Client: What is the target, and where does the binder sit?

Consultant: It is YLR126C, a putative glutamine amidotransferase from Saccharomycetaceae. The site spans a strand edge, a helix and the loop leading into that helix.

Client: The target sequence is: MTVKKIAILYTDEDNEWSKPWGNFVDMAIKLLEQTRKLECIAEDVEYEVFHVQKNVFPQLSDLQKDEYLGIYITGSKYDSFDNEIEWIMKLRSFLNEMLTSKTEYPPVAGICFGHQVIAAALGSSVGRNPKGFEGGVVSLKLNSVGQKLFGAQELNLSEVHSDCVFDVPEGYQNWASSEKCQNQGFYRQNRVLTFQGHPEFNSDVAQKGLLKSQDKLTLEEFNRYERQCQELDNNGIQAARNIWRLFLQKI

The starting 65-residue minibinder is: SVNRITAAEYDEYERLLAAEEAQGFDSFFDSDDDDDRRRRRRLAELLALYGMSLEDYVRGRRAAR

In silico complex, binder last:
């Protein structure tokens, strides 16, 4: 039995407010491993971390080999639509080539920045949300696609974002929305599943994300988000069940 | 650079981190015990696979309390 790989595309760097709770690679692997164990997934896996922000990318030829279960793209403080930062433009080109090719590449899960950068790479409109910052733990309304994928009417996810995807890429389906953000994720069978929210956040990280963004909110908005953060549980495991199902070619 | 983390290394990392947290962080920088030094050396090696520093991690956790 050959050990299969999950490629983690790390799109961020050290942040002072995130350091005490780990970086996005640690949070991703923790989420995926906790979910693998809870779901009794038998596959033995190895995580390969690519620091794309340092121009370290997987080779497309390596991804063509039947050695990878999937690709996980982390969140980032950077804008996915940036046209001045070389590694971001390279990441969009890399994703466009991989996702539009007739060659069979591993499926892709994208988180926050990762959700946005996939959309941008596919030519969708991505930008600063005119409705403003969305934070705390948010109850997402699942449409018919999301309800079928998750077996639920709603999914709670930690949110910390000012950018959003305005249009779902051609050939993909939106699966959820929130009051501030129509496109909380998009999906293409056996290929892509994305989340604007953060299934990998614990409650401390979610609260830190809200607190660091307090100046982007009115007092009334901040108090509402703080209450939601205290009242709602992040459904990170439920989200990651579908990331695993995607990697195992079951959705 | 490409870092590789096995499921077994993740399990070891979680065990060592839990042991460190159970002892608290008050004596982290001052301990002379050989078992503590061995655990912290290994934990630092495992954290480096994620691109993290044990000293920064511990300082951040103490400050967040």
């Amino acid at each position: 039995m050959t050990v299969k790989k999950i490629a983690i595309l790390y799109t961020d760097e050290d942040n002072e407010w995130s350091k005490p709770w780990g970086n996005f690679v640690d949070m991703a692997i923790k989420l995926l491993e906790q979910t693998r164990k809870l779901e009794c997934i038998a596959e033995d896996v190895e995580y390969e971390v690519f620091h794309v922000q340092k121009n370290v990318f997987p080779q497309l030829s390596d991804l063509q080999k039947d050695e990878y279960l999937g690709i996980y793209i982390t969140g980032s403080k950077y804008d996915s639509f940036d046209n001045e930062i070389e590694w971001i433009m390279k990441l969009r080109s890399f994703l466009n080539e991989m996702l539009t090719s007739k060659t069979e590449y591993p499926p892709v899960a994208g988180i926050c920045f990762g959700h946005q950068v996939i959309a941008a790479a596919l030519g969708s409109s991505v930008g600063r949300n005119p409705k403003g910052f969305e934070g705390g733990v948010v109850s997402l309304k699942l449409n018919s696609v999301g309800q079928k994928l998750f077996g639920a009417q709603e999914l709670n996810l930690s949110e910390v974002h000012s950018d959003c995807v305005f249009d779902v890429p051609e050939g993909y389906q939106n699966w959820a929305s929130s009051e501030k953000c129509q496109n909380q994720g998009f999906y293409r069978q056996n290929r892509v599943l994305t989340f604007q929210g953060h299934p990998e956040f614990n409650s401390d990280v979610a609260q830190k994300g809200l607190l660091k963004s307090q100046d982007k909110l009115t007092l009334e908005e901040f108090n509402r988000y703080e209450r939601q953060c205290q009242e709602l549980d992040n459904n990170g495991i439920q989200a990651a069940r579908n990331i695993w199902r995607l990697f195992l070619q079951k959705i | 650079s490409v870092n590789r983390i096995t499921a077994a290394e993740y399990d070891e990392y979680e065990r060592l981190l839990a042991a460190e947290e159970a002892q608290g962080f008050d004596s982290f920088f001052d301990s002379d015990d050989d078992d503590d030094r061995r655990r912290r050396r290994r934990l630092a090696e495992l954290l480096a696979l994620y691109g993290m520093s044990l000293e920064d991690y511990v300082r951040g956790r103490r400050a967040a309390r």

How do they meet?

Consultant: The binder's N-terminal segment pairs with target Y47 and V49, its first helix lies against target D26 to K37, and its C-terminal part covers the loop around target P20. All structures are computed, and every effect comes from a model's assessment of the interface, not from measurement.

Client: If the starting design, our first reference, acquires E14Q, which way does binding move?

Consultant: Upward, the prediction says. Binder E14 sits near target D26, another negative charge, while neutral Q14 only grazes target K30. Relieving that repulsion probably helps, even though binder I5 loses contact with target I29. This design becomes the reference.

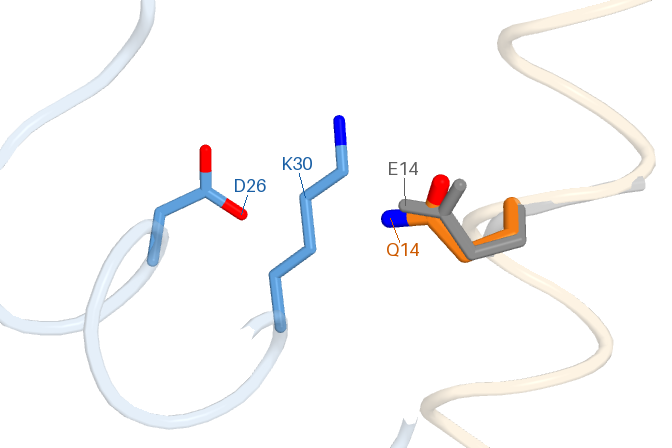
E14Q, with the old side chain gray, the new one orange, and target D26 and K30 blue. These views use one predicted model apiece and draw its polar contacts as dashes; only those that persist from model to model count as bonds in the text.

Client: Would the binder bind better or worse after G60A?

Consultant: Better, as modelled. In the binder's fourth helix, G60 hardly reaches target P20, whereas alanine rests against K19 and P20. The methyl plausibly fills a gap and steadies the helix, although binder A64 loses target W21. The reference takes on G60A.

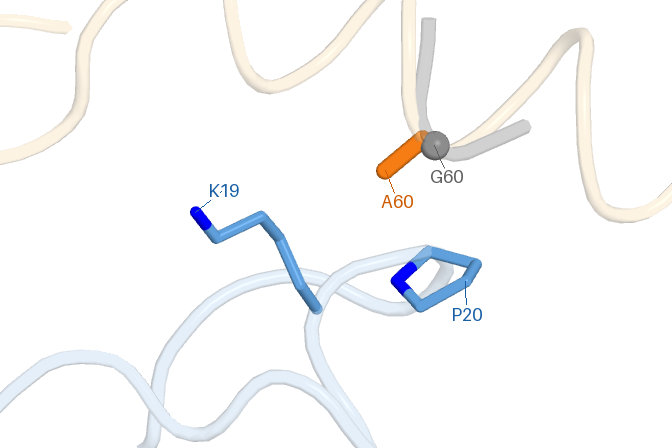
G60A beside target K19 and P20.

Client: Would N3L+Y57W bind any differently from the reference?

Consultant: Yes, it is predicted to bind more weakly. Binder L3 keeps the backbone hydrogen bond to target V49. Binder W57 retains tyrosine's packing against target P20 and G22 and adds a bond to the P20 backbone. However, binder Y13 loses its hold on target D26, which may outweigh the gains. Neither change can be blamed alone, and neither is kept.

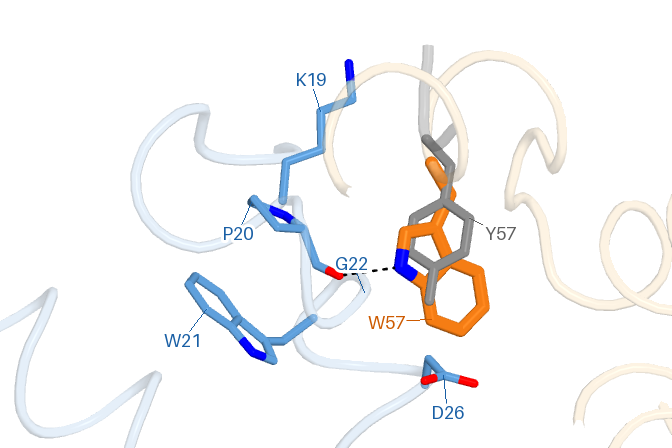
Y57W with target K19, P20, W21, G22 and D26.

Client: Does R4N+A7I bind less well than the reference?

Consultant: Yes, far less well by prediction, so the reference stands. Binder R4 lies against target E46 and forms a salt bridge with E48, which asparagine cannot do. Isoleucine might also crowd the spot A7 occupies. The design has no reliable modelled placement, so both explanations are conjecture.

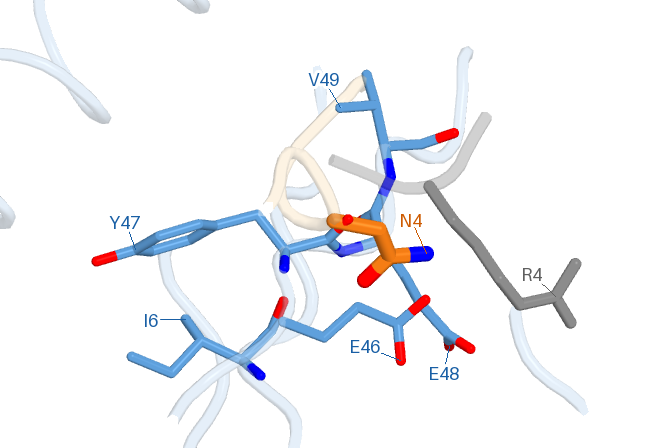
R4N, with the variant laid onto the earlier pose, near target I6, E46, Y47, E48 and V49.

Client: Does the S1E design bind less or more avidly?

Consultant: About equally, in the model. Binder S1 brushes target V56, and glutamate merely skims that residue and a few nearby, apparently adding nothing firm. S1 stays.

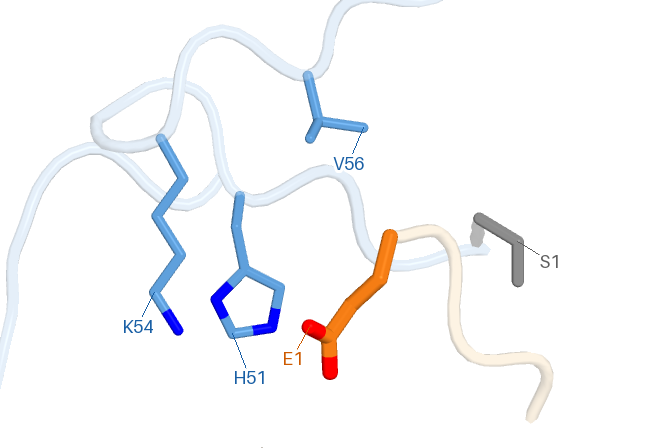
S1E near target H51, K54 and V56.

Client: Does N3L+A44S cost us anything?

Consultant: Yes, a great deal of predicted binding. Binder L3 keeps the backbone bond to target V49 and adds packing against H51, while binder position 44 has no lasting target contact either way. The contacts don't explain the loss. Serine may weaken the third helix, or leucine may suit the loop poorly. Both are dropped.

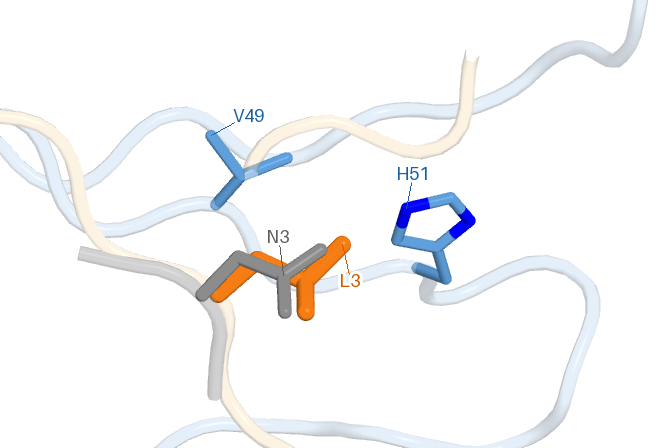
N3L beside target V49 and H51.

Client: Suppose the reference acquires L49Y+A64Y. Which way does binding move?

Consultant: Sharply downward, by prediction. Binder position 49 only grazes target V49 with either residue, and binder Y64 extends alanine's contact with target P20 to W21. Nothing in these contacts accounts for the fall, and the reference is unchanged.

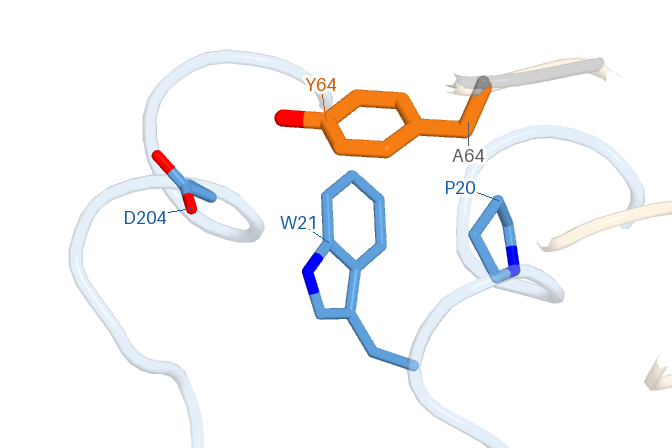
A64Y with target P20, W21 and D204.

Client: Is binding better or worse after V2P?

Consultant: Much worse, as computed. Binder V2 nestles against target E48 and F50, whereas proline finds no stable contact. Further away, binder Y13 loses target D26, and binder Y50 loses its backbone bond to target N23. This suggests a shift in seating that this design tolerates badly, so it is set aside.

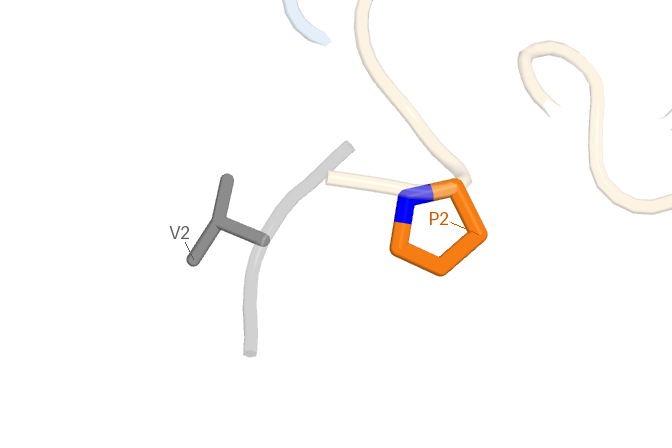
V2P, with the old binder laid onto the new pose and no target residue close enough to draw.

Client: Would V2P+Y50L bind any differently from the reference?

Consultant: Yes, more strongly in the prediction. Binder P2 still lacks a stable contact. Binder L50 keeps the backbone bond to target N23 and the packing against V25 and D26, giving up I29. Since V2P alone fares so badly, Y50L accounts for the rescue, perhaps because a smaller side chain lets the shifted binder settle. That doesn't tell us what leucine does without proline. Both enter the reference.

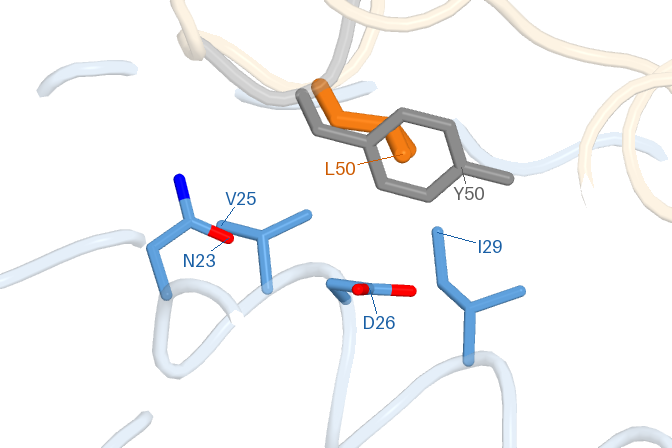
Y50L among target N23, V25, D26 and I29.

Client: Does S1E on this reference bind less well?

Consultant: No, it is expected to bind about as well. Binder S1 has no consistent partner, and glutamate just brushes target V56. Contacts gained and lost elsewhere seem to balance, and serine remains.

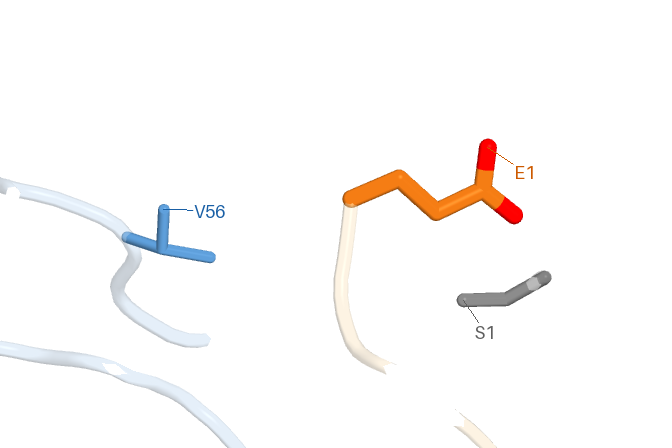
S1E near target V56, with the old binder laid onto the new pose.

Client: Does M52Q+D56T bind less or more avidly?

Consultant: Less avidly, the model suggests. Binder T56 removes a negative charge near target D14 and leans on K19. But binder Q52 loses methionine's contact with target D26, while keeping G22 and N23. Binder L50 also loses target V25, and binder R61 its bond to the target P20 backbone. These losses may outweigh the charge relief, and neither change is kept.

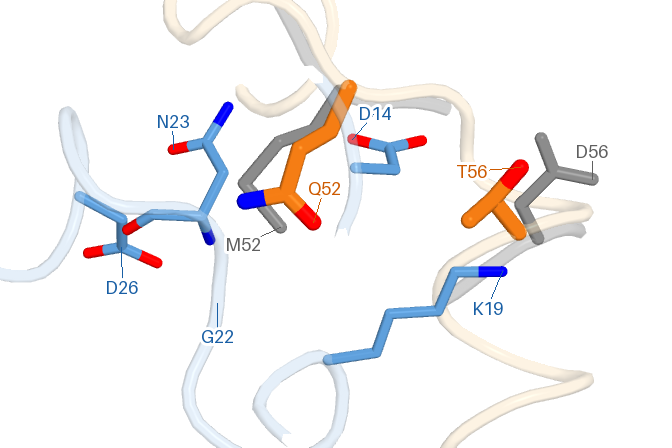
M52Q+D56T with target D14, K19, G22, N23 and D26.

Client: Does A19I+Y57W cost us any binding?

Consultant: No, it gains predicted binding. Binder Y57 simply rests on target P20, while tryptophan also hydrogen-bonds to the backbone of K19 and P20. Binder position 19 has no steady target contact before or after. Tryptophan is the tempting explanation, but it also appears in the losing N3L+Y57W design, and isoleucine could act within the binder. The pair shares the credit and joins the reference.

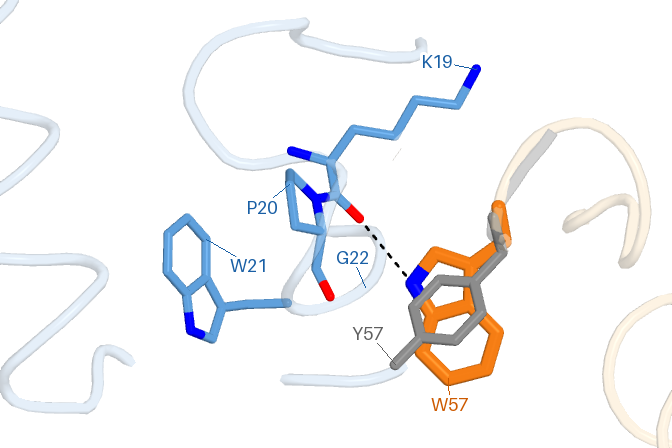
Y57W beside target K19, P20, W21 and G22.

Client: If the reference acquires L50Y+R61V, where does binding go?

Consultant: Far downward, as modelled. Binder Y50 gains a hydrogen bond to target D26 and contact with V25, but loses leucine's backbone bond to N23. Binder Y13 stops packing against target D26, while binder V61 touches target P20 as arginine does. Tyrosine again seems ill-suited alongside binder P2, though R61V may contribute. The reference stands.

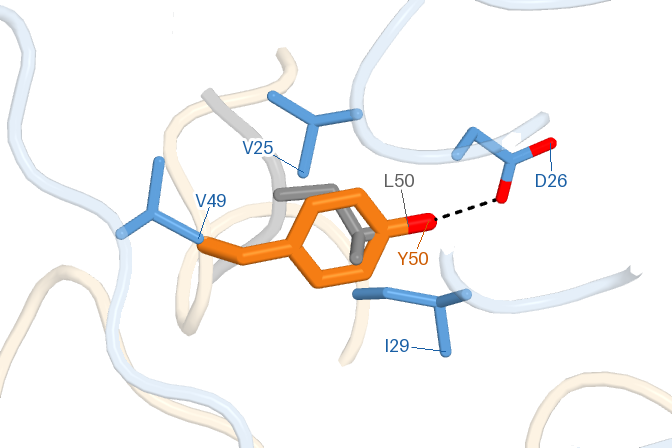
L50Y with target V25, D26, I29 and V49.

Client: Would binding be better or worse after A7K?

Consultant: Far worse, by prediction. Binder A7 makes a backbone hydrogen bond with target V45, and with lysine the model finds no trustworthy arrangement. Together with R4N+A7I, this hints at little room for a large side chain here. A7 stays.

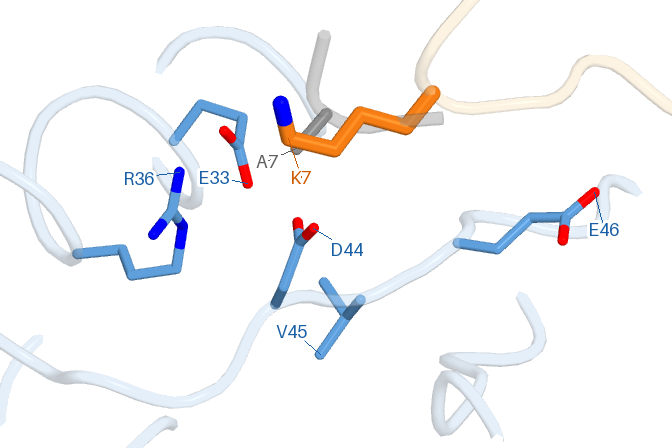
A7K near target E33, R36, D44, V45 and E46.

Client: Would T6K+W57D bind any differently?

Consultant: Yes, weaker binding is expected. Binder K6 lies against target E46 more fully than threonine does, but binder R4 loses its salt bridge there. Binder D57 gives up tryptophan's packing and hydrogen bonds and scarcely reaches target K19. Either loss could matter, and both changes are discarded.

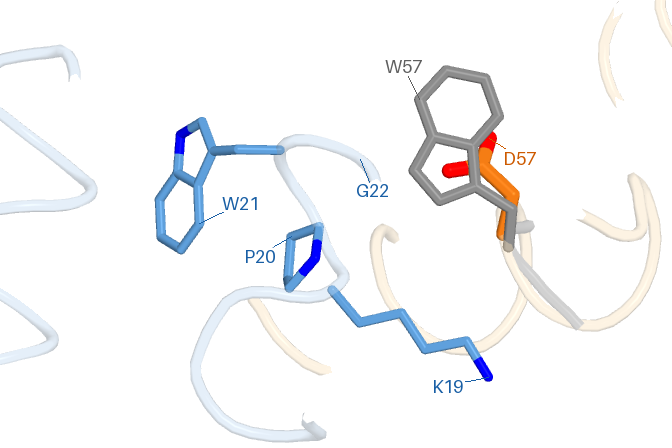
W57D beside target K19, P20, W21 and G22.

Client: Does R4M+R61F bind less well than the reference?

Consultant: Yes, less well in the model. Binder M4 keeps the packing against target E46 and E48 and avoids repelling K5, but forfeits the salt bridges. Binder F61 still meets target P20, yet binder W57 and A64 no longer pack there. Lost charge pairing and crowding are both plausible causes, so neither change is kept.

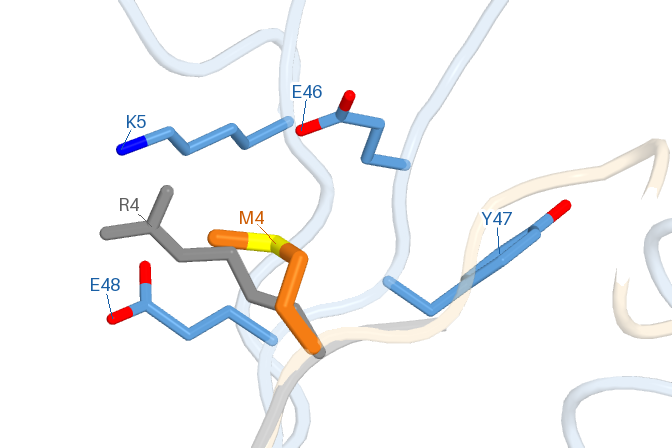
R4M with target K5, E46, Y47 and E48.

Client: Which design comes out best?

Consultant: The one carrying V2P+E14Q+A19I+Y50L+Y57W+G60A. It is predicted to bind far better than the start, with a confidently modelled interface. Its sequence is: SPNRITAAEYDEYQRLLAIEEAQGFDSFFDSDDDDDRRRRRRLAELLALLGMSLEDWVRARRAAR

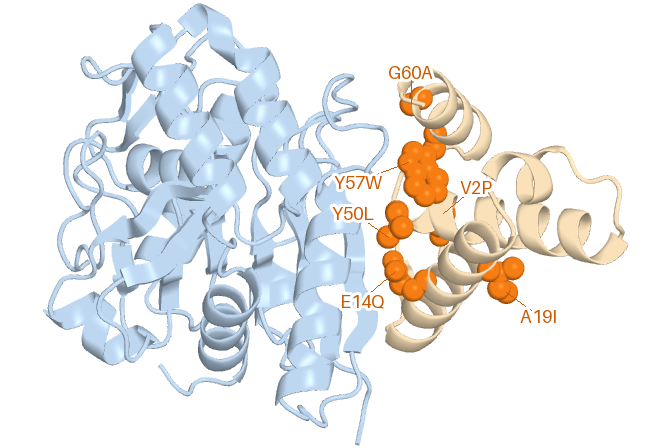
The whole final complex, with the target pale blue, the binder pale orange, and side chains that differ from the start as orange spheres.

Client: So what does this target want from a binder?

Consultant: Along the strand, the predictions favor backbone pairing of binder N3, I5 and A7 with target V49, Y47 and V45. They appear to prefer a small residue at binder position 7 and arginine at 4, facing target E46 and E48.

On the helix, binder Y10 and Y13 supply aromatic packing and hydrogen bonds around target D26, and binder D11 pairs with target K37. Neutral glutamine is favored over glutamate at binder position 14, and leucine over tyrosine at 50 when proline occupies position 2.

At the loop, binder M52 covers target G22 and N23, while binder W57, A60, R61 and A64 gather around target P20. Alanine beats glycine at 60, and tryptophan is favored at 57, at least alongside I19.

The predictions argue against bulk at binder position 7 and against combining P2 with Y50. Less certainly, because the changes come in pairs, they discourage leucine at 3, aspartate at 57 and giving up R4 or M52.